# A helical minibinder against the phage ORF5 protein

The surface that the binder covers on the phage ORF5 protein from Turicimonas muris is made of several strands, flanked by loops and short stretches of helix. It presents aromatic and aliphatic side chains, with polar and charged ones nearby. The binder has 84 residues and faces this surface mainly with helices 2 and 4.

Target sequence: MNEFTNTSTDNSKFLFAIFDSVANEYNPPVAFPSVAVAVRFFGDLCKKDPVISAHPADFRLDWIGSFNCSSGFIVSLDKPGIVAKASDFFPTE

Starting binder sequence: GYEREFAGLSPEERINQALRRAVEVLQGVRDPEEKSRQALELLRVIARAARTPDQRLSFGALLRVVEADPDASLYLDEARGLAQ

All structures here are models, and the effects on binding are computed estimates that no experiment has tested.

In the starting design, helix 2 rests N16, L19 and R20 on the target's F14, while V23 lies against the target's W63, G65, V75 and L77. Helix 4 also reaches the target's W63, through L62 and V65. Each candidate makes one substitution in the binder and is compared with the best design so far, initially the starting design.

## Helices 2 and 4 along the target's V35 and W63

L57F, in helix 4, leaves predicted binding about the same. The leucine only grazes the target's V35, A36 and V39, whereas the phenylalanine settles against V39, V83 and A84. Elsewhere, the binder's V23 loses its contact with the target's L77. The site evidently has room for a larger nonpolar group, but the rearranged packing brings no net gain, so leucine stays.

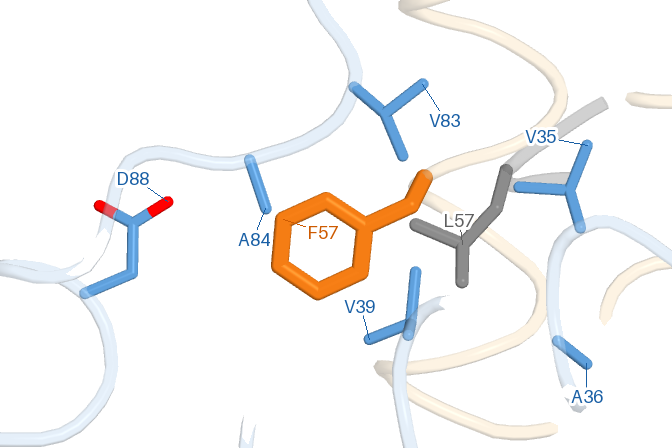
L57F beside the target's V35, A36, V39, V83, A84 and D88, with the old side chain gray, the new one orange and target residues blue. Dashes in these pictures mark polar contacts in a single prediction; the text goes by what most predictions agree on, which may be fewer bonds.

L19Q, in helix 2, is predicted to impair binding. Glutamine lies against the target's F14 and W63 just as leucine does, and the binder's Q27 gains a contact with the target's V75. The likely problem is chemical: an amide pressed against aromatic rings gives up hydrogen bonds to water and buries less nonpolar surface.

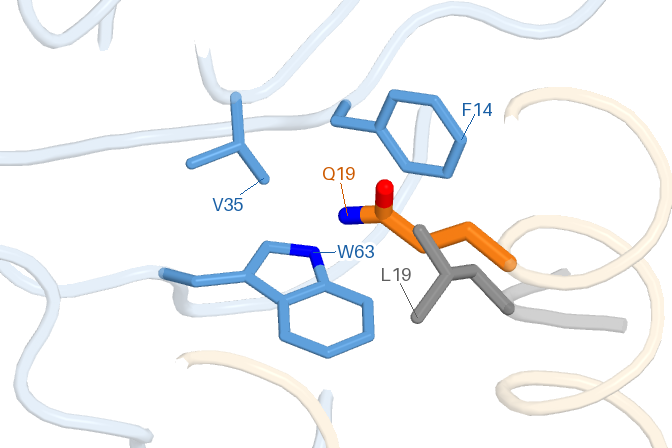
L19Q with the target's F14, V35 and W63.

With S58R, in helix 4, the binder is far less likely to bind, by the model. The serine just brushes the target's V35, and the arginine variant has no reliable placement on the target. A long, charged side chain probably cannot fit where the small one sits.

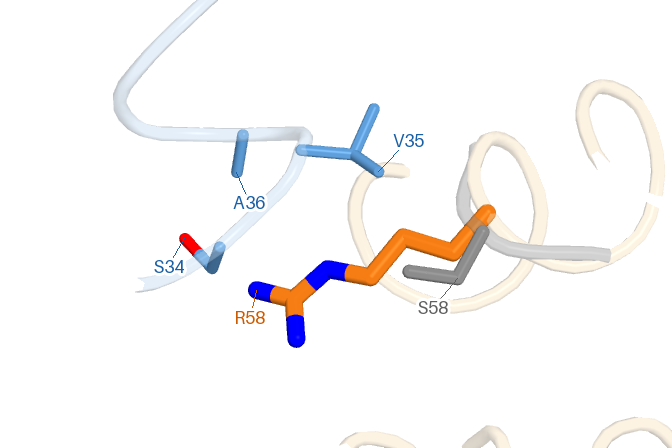
S58R near the target's S34, V35 and A36, overlaid on the earlier design's pose.

L19W lowers the modeled likelihood of binding. Leucine's packing against the target's F14 and W63 gives way to an uncertain complex. Tryptophan offers plenty of nonpolar surface, so its bulk and rigid shape are the more plausible obstacles.

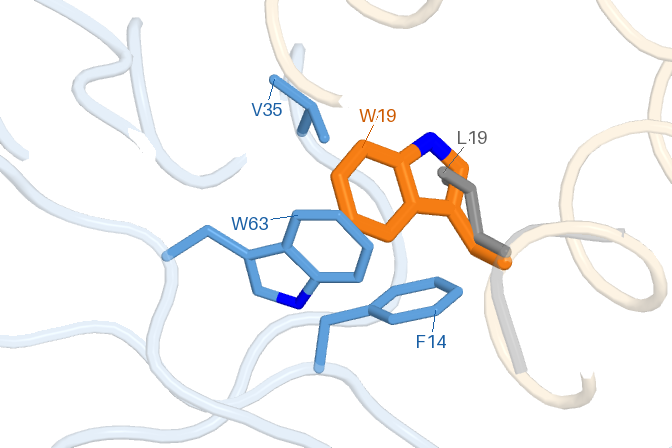
L19W laid onto the earlier pose, with the target's F14, V35 and W63.

## The rim near the target's V75, D78 and I82

E24P, in helix 2, has no appreciable effect on predicted binding. The glutamate makes only glancing contact with the target's V75, and proline keeps no consistent contact. Proline often disrupts helices, but no penalty shows here. Without a gain, it is not adopted.

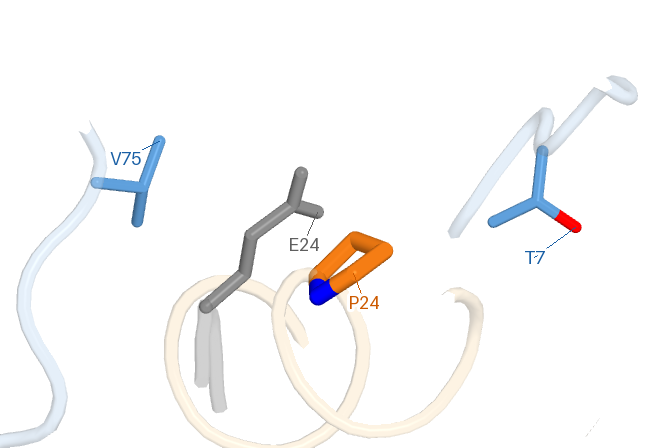
E24P with the target's T7 and V75.

K35R, in helix 3, is predicted to impair binding severely. The lysine scarcely reaches the target's D78, and with arginine the model cannot place the binder with confidence. Both side chains are positive, and so faint a contact does not explain a loss this large.

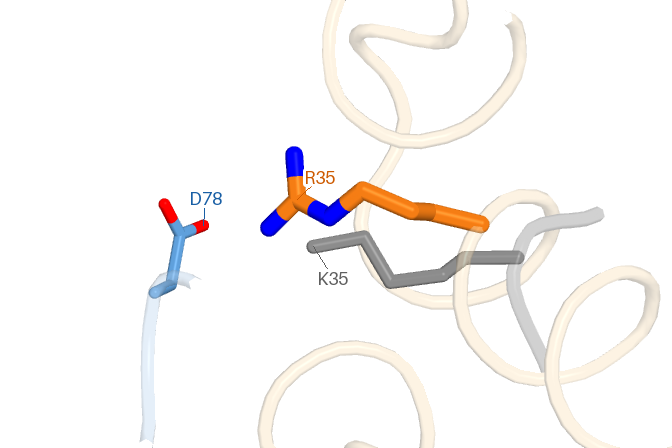
K35R beside the target's D78, shown on the earlier design's pose.

The same exchange in reverse, R64K in helix 4, makes the binder about as likely to bind as before, by the model. Arginine skims the target's I82 and lysine packs against it, while the binder's V65 gains a contact with the target's G81. Either residue has a hydrocarbon stem that can lie along isoleucine, which may make them interchangeable. Arginine is retained.

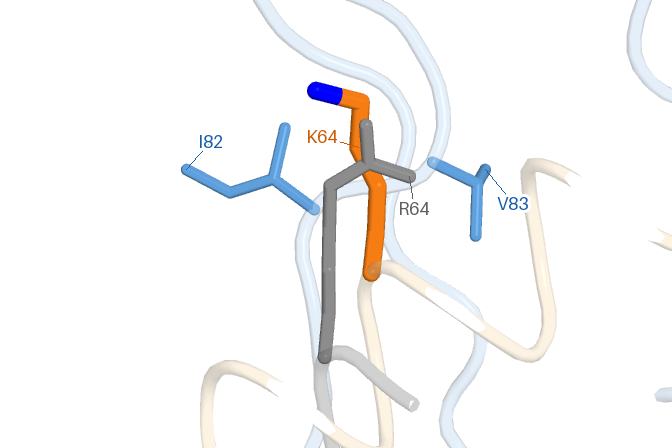
R64K with the target's I82 and V83.

## Around the target's W63 and its nonpolar neighbors

A61E, in helix 4, makes binding much less likely in the model. The alanine sits lightly against the target's W63, G81 and V83, and the glutamate variant yields no dependable complex. A larger side chain ending in a carboxylate would be both crowded and poorly solvated here. A residue with little contact may still have little space to spare.

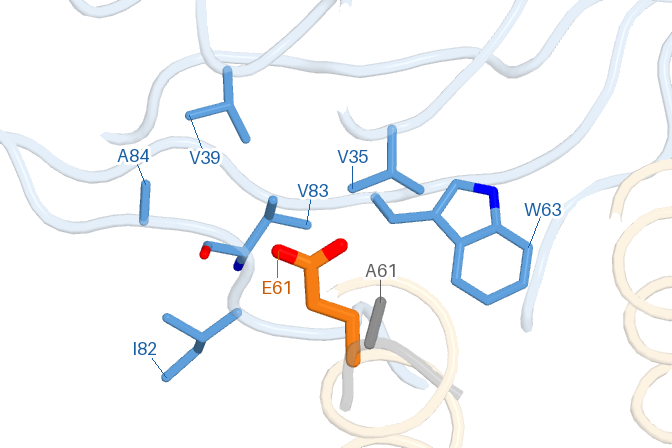
A61E on the earlier pose, among the target's V35, V39, W63, I82, V83 and A84.

Predicted binding suffers with L19F. In place of leucine's fit against the target's F14 and W63, there is no well-defined binding arrangement. As with tryptophan, an aromatic ring seems a poorer match for this space than a branched aliphatic chain.

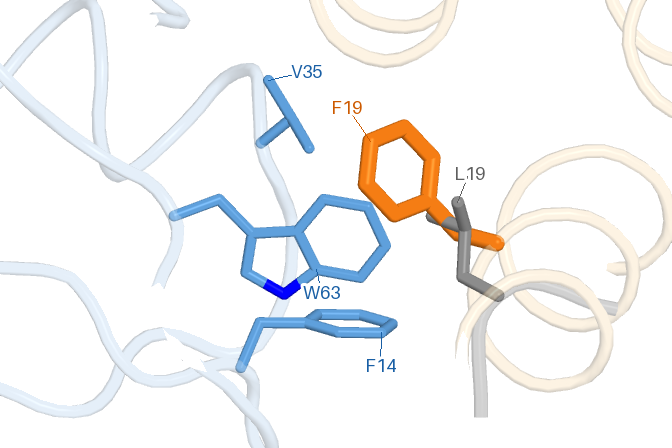
L19F with the target's F14, V35 and W63.

E24A leaves the modeled chance of binding essentially unchanged. The glutamate's faint contact with the target's V75 disappears, while the binder's Q27 packs against V75 and hydrogen-bonds to the backbone of the target's S76. Together with the proline result, this suggests that the glutamate contributes little in the starting design, which remains the best design so far.

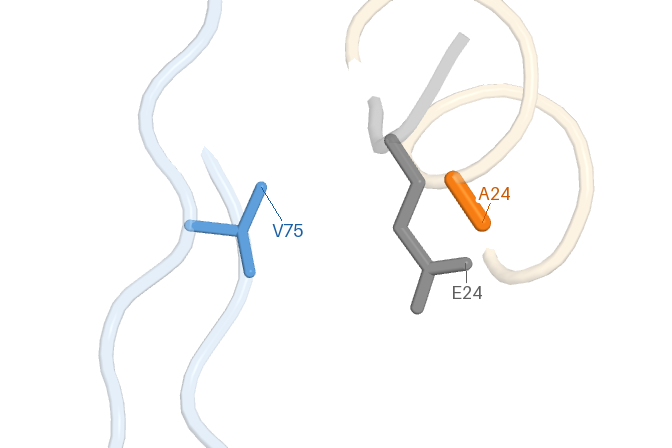
E24A beside the target's V75.

For L57Q, the model predicts a large impairment of binding. Leucine lightly touches the target's V35, A36 and V39, all nonpolar, and with glutamine the binder's position becomes uncertain. Since phenylalanine is tolerated, position 57 appears to depend more on hydrophobicity than on exact shape.

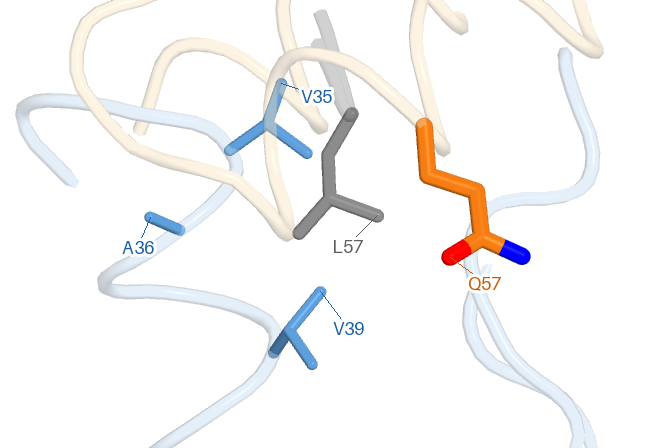
L57Q with the target's V35, A36 and V39, superimposed on the earlier pose.

V23A, in helix 2, is predicted to improve binding greatly. Valine presses on the target's W63, G65, V75 and L77. Alanine keeps only W63, and the binder's Q27 comes to rest on V75. That Q27 contact also appears with L19Q and E24A, so it is unlikely to explain the gain alone. More plausibly, valine is a little too bulky, and a methyl group lets the helix seat better against the strands. Alanine also favors helix formation more than valine does. This candidate becomes the best design so far, and V23A is carried forward.

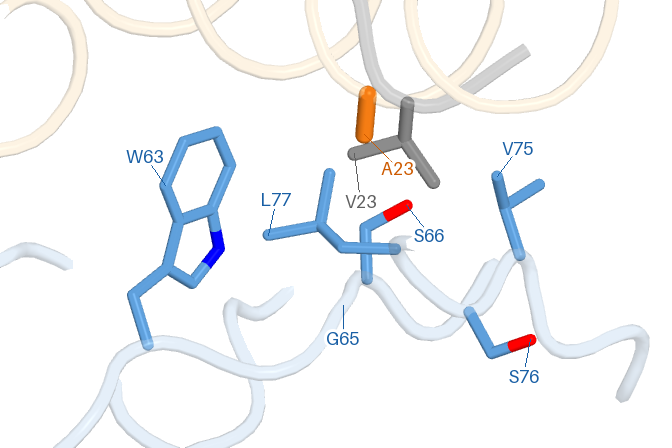
V23A with the target's W63, G65, S66, V75, S76 and L77.

## Helix 2 and its adjoining loop, between the target's D78 and F14

R30Y, in the loop after helix 2, neither improves nor impairs predicted binding to any clear degree. In the V23A design, the arginine forms a salt bridge with the target's D78, whereas tyrosine finds no lasting partner. Salt bridges exposed to water often add little, which may be the case here. The substitution is not kept.

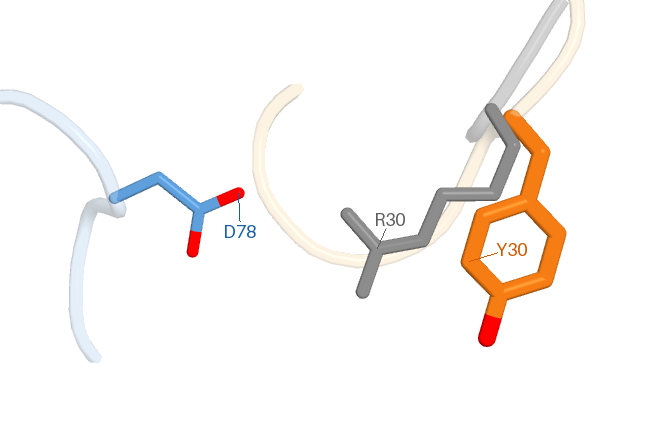
R30Y beside the target's D78.

L26R, in helix 2, leaves the binder far less likely to bind, by the model. Leucine packs against the target's L77, and the arginine variant cannot be positioned reliably. Although the acidic D78 is next along the target chain, this position seems to need a nonpolar partner for L77.

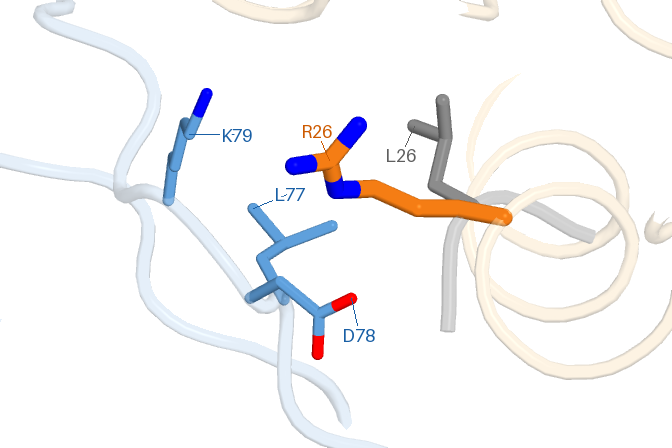
L26R on the earlier design's pose, with the target's L77, D78 and K79.

E24Q is predicted to impair binding. In the V23A design, the glutamate lies close to the target's D10, another negative charge. Glutamine removes that pairing and hydrogen-bonds to the target's S8. Both changes look favorable, so the contacts do not account for the result. Proline and alanine were tolerated here, but alongside V23, so the comparison is not direct.

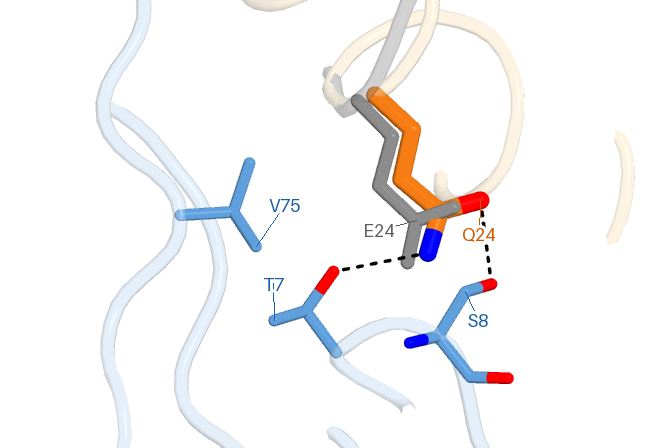
E24Q with the target's T7, S8 and V75.

With R30N, the predicted likelihood of binding holds about level. The salt bridge to the target's D78 is lost and asparagine makes no persistent contact, while the binder's R64 gains a hydrogen bond to the backbone of the target's I82. As with tyrosine, the salt bridge appears dispensable, though nothing is gained by removing it and arginine stays.

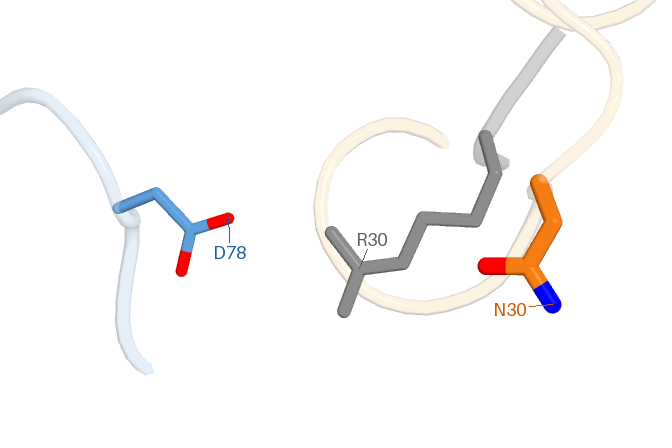
R30N next to the target's D78.

L19A sharply reduces the modeled chance of binding. Leucine spans the target's F14 and W63, and with alanine no trustworthy complex emerges. A methyl group probably leaves a gap between these rings. Glutamine, tryptophan and phenylalanine also fall short, suggesting that leucine supplies the needed combination of size, shape and hydrophobicity.

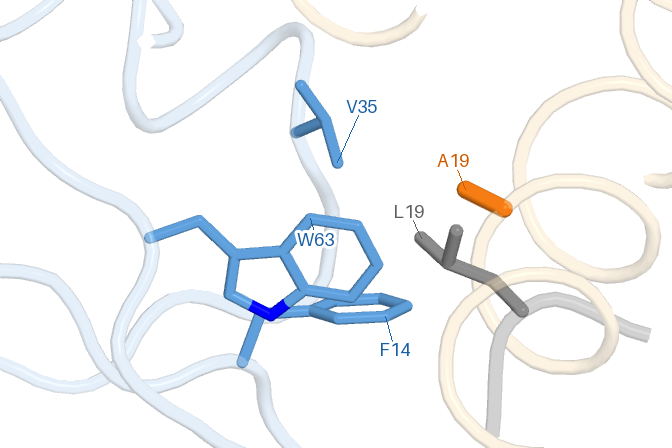
L19A laid onto the earlier pose, with the target's F14, V35 and W63.

N16H, in helix 2, makes the binder more likely to bind, by the model. Asparagine packs against the target's F14. Histidine keeps that contact and adds a hydrogen bond to the backbone of the target's S12. Its ring can offer both a flat surface and a polar nitrogen, which plausibly suits a spot where an aromatic side chain adjoins accessible backbone. N16H is carried forward.

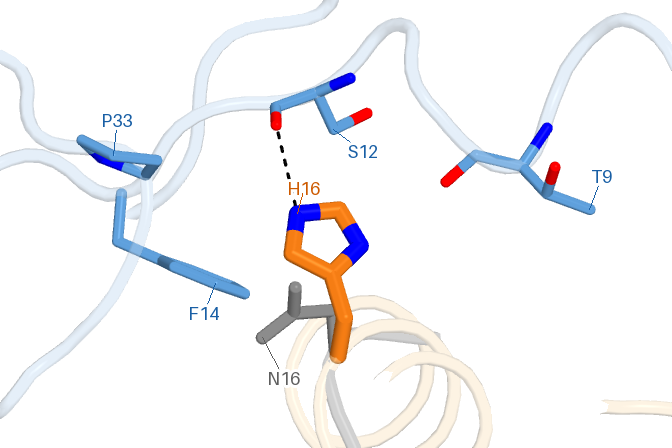
N16H with the target's T9, S12, F14 and P33.

## What the target's surface asks of a binder

The best design overall combines V23A and N16H. It is far more likely to bind than the starting design, by the model, and its interface is predicted with confidence.

Final binder sequence: GYEREFAGLSPEERIHQALRRAAEVLQGVRDPEEKSRQALELLRVIARAARTPDQRLSFGALLRVVEADPDASLYLDEARGLAQ

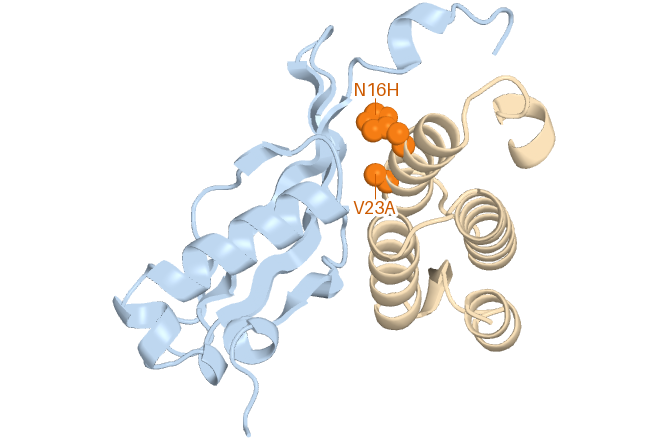
The whole final complex, with the target pale blue, the binder pale orange and side chains that differ from the start as orange spheres.

The predictions favor a closely fitted nonpolar center over the target's F14 and W63. Binder position 19 does best as leucine, touching both rings, and position 23 does much better as alanine than as valine. The binder's L26 covers the target's L77, and position 57 needs a hydrophobic side chain, leucine or phenylalanine, near the target's V39. The binder's L62 and V65 also pack on W63, though neither is varied here.

Toward the edge, the models favor histidine at binder position 16, where it meets the target's F14 and the backbone of S12. Position 30 is permissive, and position 64 accepts either arginine or lysine.

The predictions argue against aromatic, polar or very small replacements for the binder's L19, arginine at 26 and glutamine at 57. They also disfavor long, charged side chains in place of the small S58 and A61. K35R and E24Q are best avoided too, although the modeled contacts do not reveal why.